A binder for the PadR N-terminal domain-containing transcription regulator of Cuniculiplasma faces a problem of mixed chemistry. The site is built mostly from helices on which leucines and isoleucines lie among charged side chains, so a partner must cover nonpolar surface while accommodating the charges nearby.

The target sequence is MKLSDEKILRGLLSIYLLREMCIKPRYGYELNREVTEKIGVELPKGTVYVLLKNLKNKGLIENEGSCEEDHQKAVIYRITDKGHEFVKSHYQALRLARGMIDDILMTIDNNL

The starting design, a 68-residue minibinder, is DEDEVEEFLKSMSGSEASLDDLKKAAKLVRKKIRSKTMSIEELIKLLLLFLEVVNDYLFGGDDFFEEE

The two are predicted to dock like this:
């Protein structure tokens, strides 16, 4: 196991979560389900909630409200103005990362 | 040339890289992968190095993810 690989994964997941919350406020359980579906591998339980906690601690997202369903915390998260600015100010770096992933995948496909 | 790109990416990790530095790094990586002499393993290694630099730029290194 590579610690740098886990750091990169957590960073990518955090960006994905921020992007989803740029669209509309989201329940934590919805984000957790969608992350699992998108990456196709099972994450350690609570991974998404740890990432959401970190984003909240940095002021990038906040609780919009909560609802008690089935005696579980159904927390709704929304991106803050600071979170929007974070995405906007780092947008070009995010596009560079996306473009590099695409370029390397194309290179792999062409070499096969 | 192979070692130069990897060493450049490694030197950027944990430092105060600028967006222009990231653009330069992306240009160098693209130049290298267009050689079409790289194995899949080498390509993935290069991608991970680049993504680590981007991650450090976005989140200020390890502090963002130290709450475990």

All structures and binding effects described here are computed, and none is measured. Each mutant is built from the running best, initially the starting design, and compared with it.

## Mutant 1: A26S

For A26S, predicted affinity is flat. Binder position 26, in helix 2, only grazes the target's L96 and M100, whether as alanine or serine. The binder's R30 loses its packing on M100 at no evident cost.

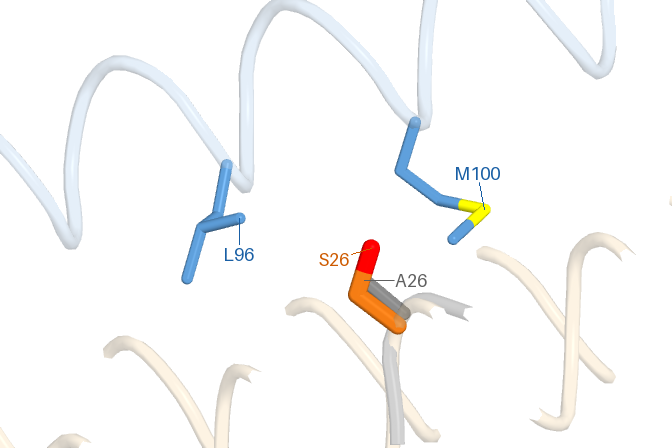
A26S beside the target's L96 and M100; close-ups show old side chains in gray, new ones in orange and target residues in blue. The close-ups each come from a single predicted structure, whose polar contacts are dashed; the text counts only contacts that most of the models share.

## Mutant 2: R30P/F59N/F64L

One would expect R30P/F59N/F64L to bind far more weakly than the running best. No reliable complex emerges. The replacements remove a salt bridge to the target's D103, helix 3 packing on its G11, I15 and F86, and a loop phenylalanine resting on its L55, K58 and L60. Proline may also disrupt helix 2, but the effects cannot be separated.

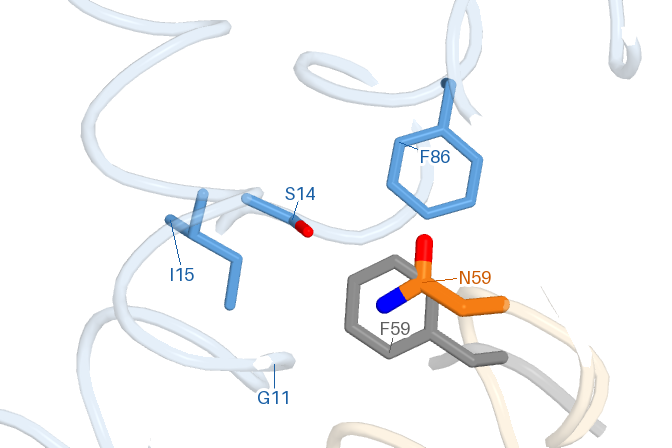
F59N, laid onto the earlier pose, with the target's G11, S14, I15 and F86.

## Mutant 3: K23R/E52Q/F65L

The K23R/E52Q/F65L variant is predicted to associate about as readily as the running best. In helix 2, R23 keeps lysine's packing on the target's L96 and adds a hydrogen bond to its Q92. Meanwhile, Q52 loosens from the target's I8, and L65 gives up most of phenylalanine's contact with its K7, R10 and G11. Gains and losses may cancel.

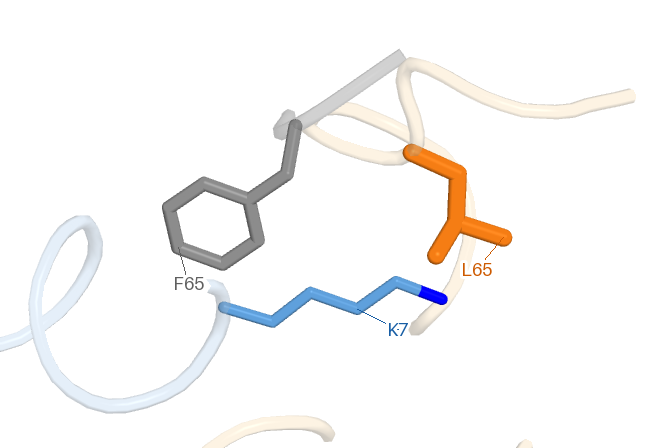
F65L near the target's K7, with the old binder laid onto the new pose.

## Mutant 4: K23E

With K23E, computed affinity stays level. Glutamate packs on the target's L96 as lysine does, which suggests that this contact uses the side chain's methylene groups and is indifferent to its charge.

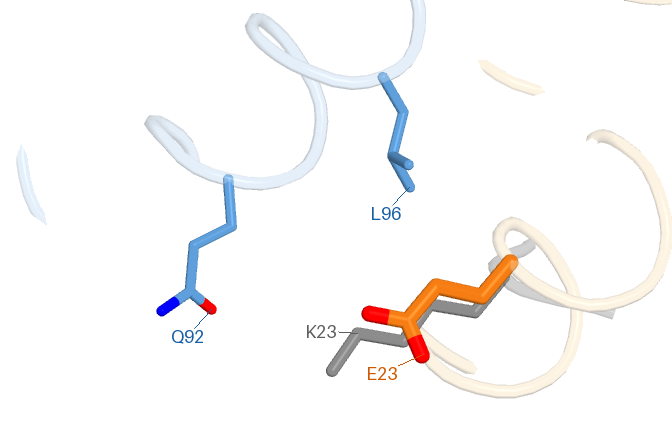
K23E with the target's Q92 and L96.

## Mutant 5: F59S

One would expect F59S to weaken binding. The phenylalanine ring spans the target's G11, I15 and F86, whereas serine merely brushes its K7. The binder's D56 also loses its salt bridge to K7. Despite new contacts elsewhere, a small polar group seems a poor cover for this nonpolar patch.

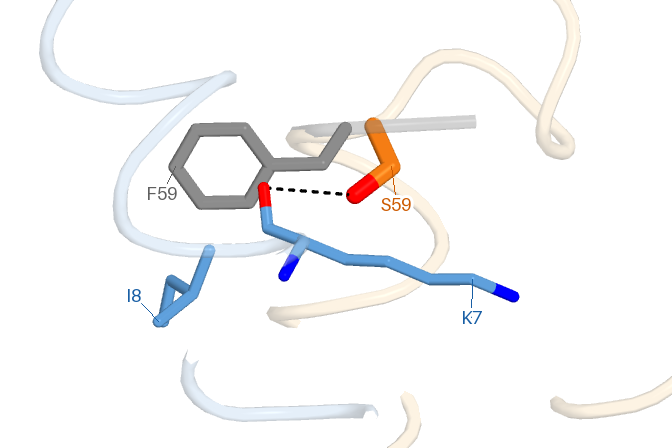
F59S near the target's K7 and I8, with the old binder laid onto the new pose.

## Mutant 6: K23L/R30Y/I40E

The K23L/R30Y/I40E variant is predicted to associate far less readily, and its placement is uncertain. Tyrosine cannot reproduce R30's salt bridge to the target's D103, and glutamate puts a charge where I40 meets the target's I108. Either could be costly, although neither is tested apart from the other or from K23L.

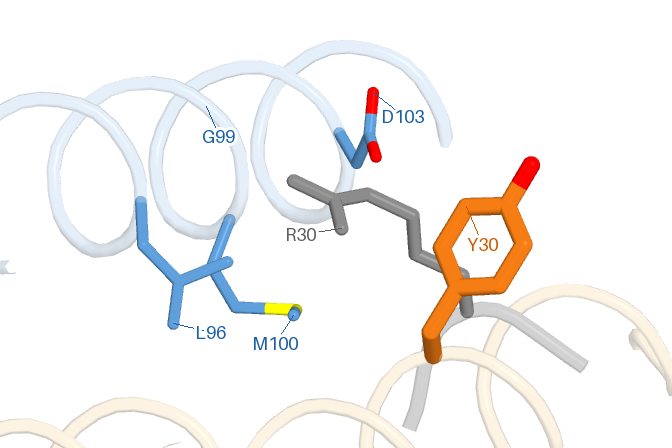
R30Y with the target's L96, G99, M100 and D103.

## Mutant 7: L22M/I33R/F59I

For L22M/I33R/F59I, predicted affinity drops sharply, leaving no trustworthy model of the complex. In the running best, L22 skims the target's A93 and L96, I33 rests against its D103, and F59 covers the patch around its I15. This mutant alone cannot show which change matters.

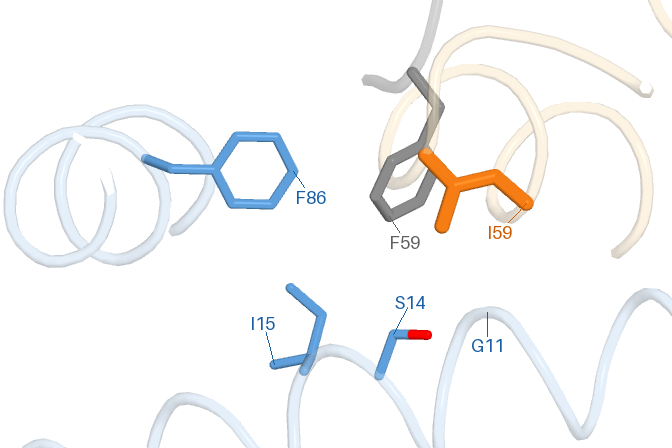
F59I with the target's G11, S14, I15 and F86.

## Mutant 8: F59I

One would expect F59I alone to bind more weakly. Isoleucine is nonpolar but only brushes the target's K7 and G11, losing phenylalanine's packing on I15 and F86. Position 59 apparently needs the ring's reach and shape as well as its hydrophobicity. The loss is milder than in the preceding mutant, so L22M or I33R probably contributes there.

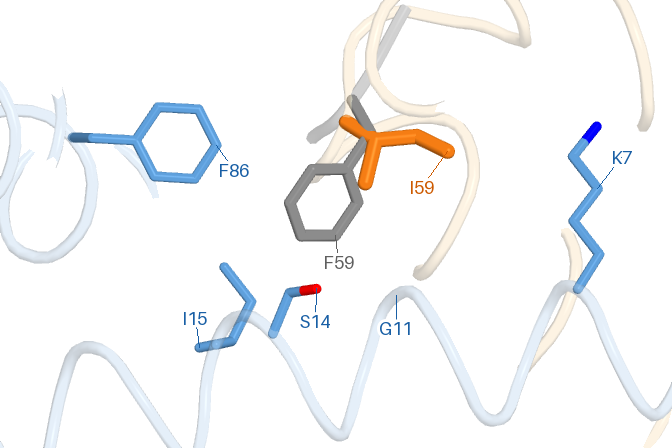
F59I with the target's K7, G11, S14, I15 and F86.

## Mutant 9: E68Q

The E68Q variant should, by prediction, associate as readily as the running best. The binder's last residue makes no lasting target contact, with or without its side-chain charge.

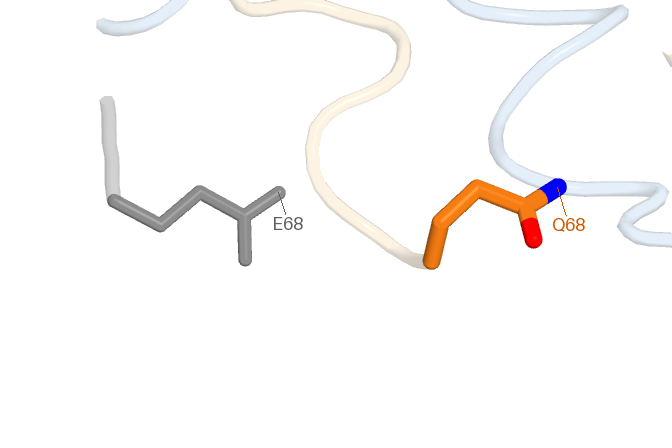
E68Q, with the old binder laid onto the new pose and no target residue close enough to draw.

## Mutant 10: N55I

With N55I, predicted affinity rises sharply, and this mutant becomes the running best. Asparagine, in helix 3, hardly reaches the target's K7 and G11; isoleucine packs on G11. Glycine has no side chain and leaves a hollow on a helix, which the branched hydrocarbon plausibly fills without burying a polar amide. The binder's F64 also gains packing on the target's N54.

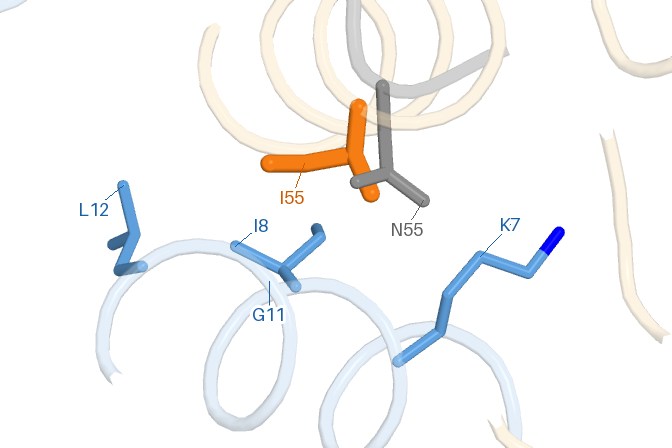
N55I with the target's K7, I8, G11 and L12.

## Mutant 11: L47I

One would expect L47I to bind much more weakly than the running best. Leucine, in helix 3, packs on the target's M100, I101 and I104, while isoleucine retains only I104. The binder's L43 also shifts from the target's T107 and I108 to I104. Since the two side chains are isomers, the branch nearer the backbone probably spoils the fit.

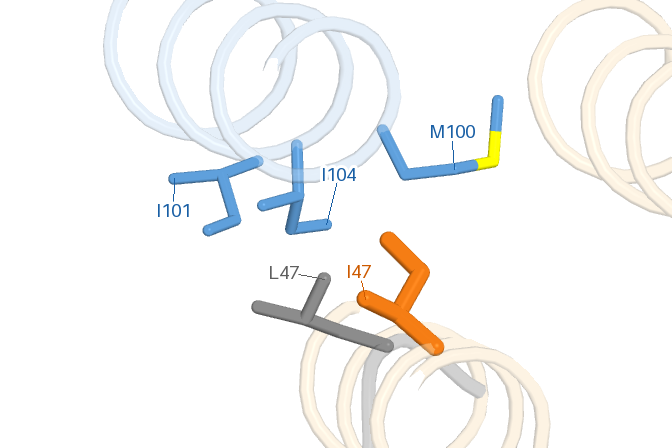
L47I with the target's M100, I101 and I104.

## Mutant 12: I40L/L43Q/L48K

The I40L/L43Q/L48K variant is predicted to associate far less readily. Along helix 3, L40 still meets the target's I108, but Q43 trades leucine's packing on T107 and I108 for I104. K48 stays on the target's I8 and adds a salt bridge to its D5, while the binder's E52 loses one to K7. New ion pairing does not seem to offset the disturbed packing.

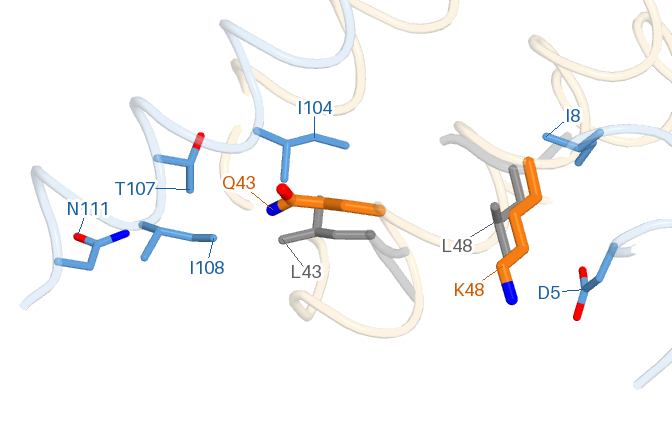
L43Q and L48K with the target's D5, I8, I104, T107, I108 and N111.

## Mutant 13: L58M/E67N/E68Q

For L58M/E67N/E68Q, computed affinity goes up, and all these replacements join N55I in the running best. Methionine keeps leucine's packing on the target's I15 and H90, reaches its L94, and makes a backbone hydrogen bond to H90. In the binder's tail, N67 exchanges a salt bridge with the target's R10 for a hydrogen bond and removes a like charge near its E6. Q68 remains peripheral. Better packing and less repulsion are both plausible causes.

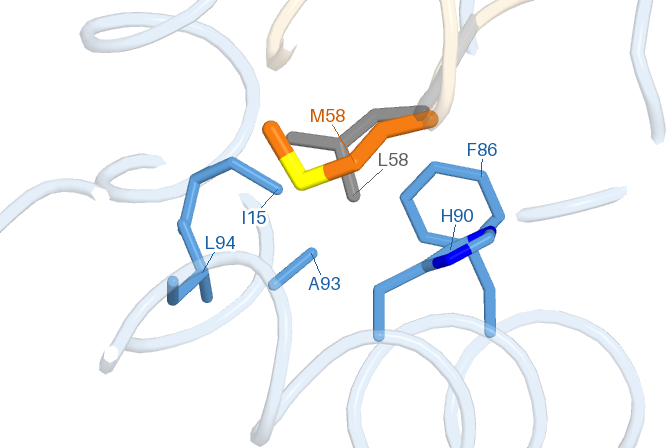
L58M with the target's I15, F86, H90, A93 and L94.

## Mutant 14: D56N

One would expect D56N to bind about as tightly as the running best. Its salt bridge to the target's K7 becomes a hydrogen bond, so a neutral polar partner appears sufficient at this helix 3 position.

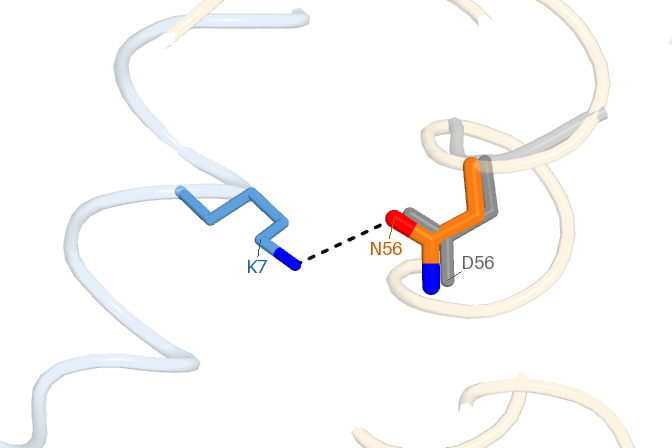
D56N with the target's K7.

## Mutant 15: A26S/L43Q/E52Q

The A26S/L43Q/E52Q variant is predicted to associate less readily. S26 now packs on the target's L96, Q43 leaves its I108 for I104 while keeping T107, and Q52 loses the salt bridge to its K7. Because A26S and E52Q both appear in earlier neutral mutants, suspicion falls on L43Q.

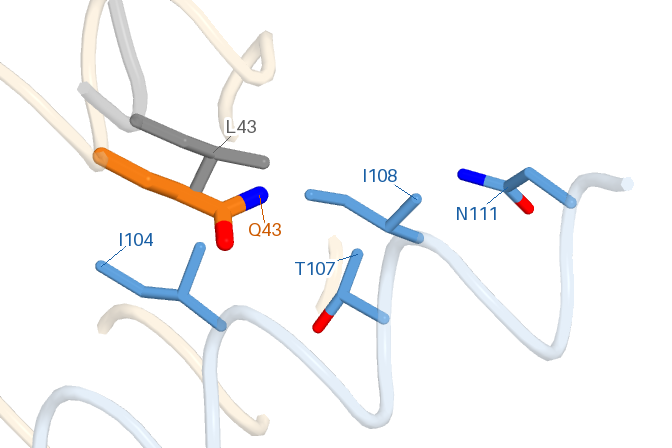
L43Q with the target's I104, T107, I108 and N111.

## Mutant 16: S15T/A26S/L43Q

With S15T/A26S/L43Q, predicted affinity falls. Loop position 15 makes no steady target contact as either residue, and S26 packs on the target's L96. Q43 again abandons the target's I108, this time with the binder's E52 unchanged. The repetition suggests that position 43 needs a nonpolar side chain, although L43Q is never tested alone.

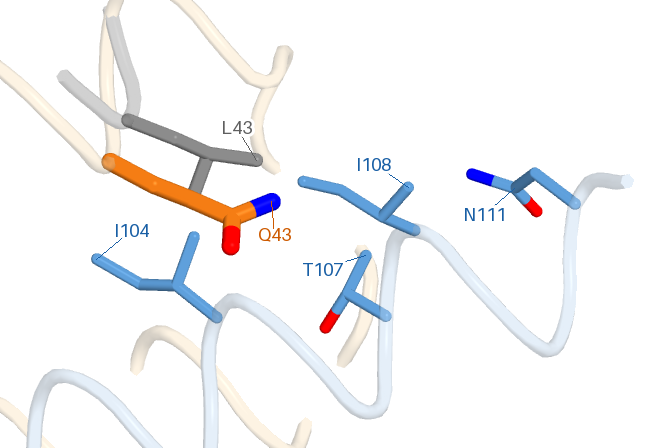
L43Q with the target's I104, T107, I108 and N111.

## Mutant 17: L48V/F65Y/N67F

One would expect L48V/F65Y/N67F to bind about as tightly as the running best. Valine preserves packing on the target's I8, but Y65 sits more loosely than phenylalanine against its R10 and G11, and F67 loses the hydrogen bond to R10. These tail contacts may contribute little.

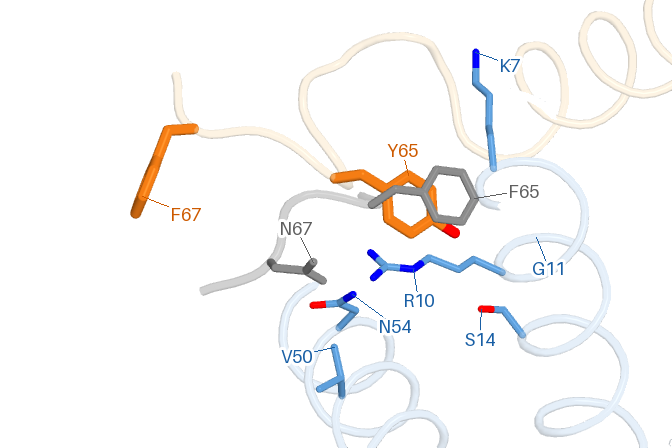
F65Y and N67F with the target's K7, R10, G11, S14, V50 and N54.

## What the target asks of a binder

The best design overall carries N55I/L58M/E67N/E68Q and is predicted, with a confidently modelled interface, to bind far better than the starting design.

Its sequence is DEDEVEEFLKSMSGSEASLDDLKKAAKLVRKKIRSKTMSIEELIKLLLLFLEVVIDYMFGGDDFFENQ

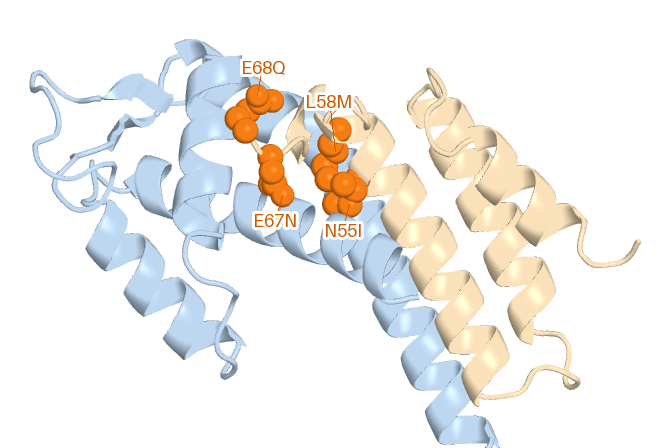
The final complex, with the target pale blue, the binder pale orange and side chains that differ from the start as orange spheres.

The predictions favor a closely fitted nonpolar face on binder helix 3: isoleucine at 55 over the target's G11, phenylalanine at 59 against its I15 and F86, and leucine at 47 against its M100, I101 and I104. With less direct evidence, they favor leucine at 43 beside the target's I108 and methionine at 58 reaching its L94. The binder's R30, I33, I40 and F64 are prudent to keep, though each is replaced only alongside others.

Binder positions 23, 26, 56 and 68 tolerate the modest or polar changes tried singly, and the tail seems forgiving at 65 and 67. The predictions argue against polar side chains at 43, 55 and 59, and against treating hydrophobic residues as interchangeable: isoleucine suits position 55 but is disfavored at both 47 and 59.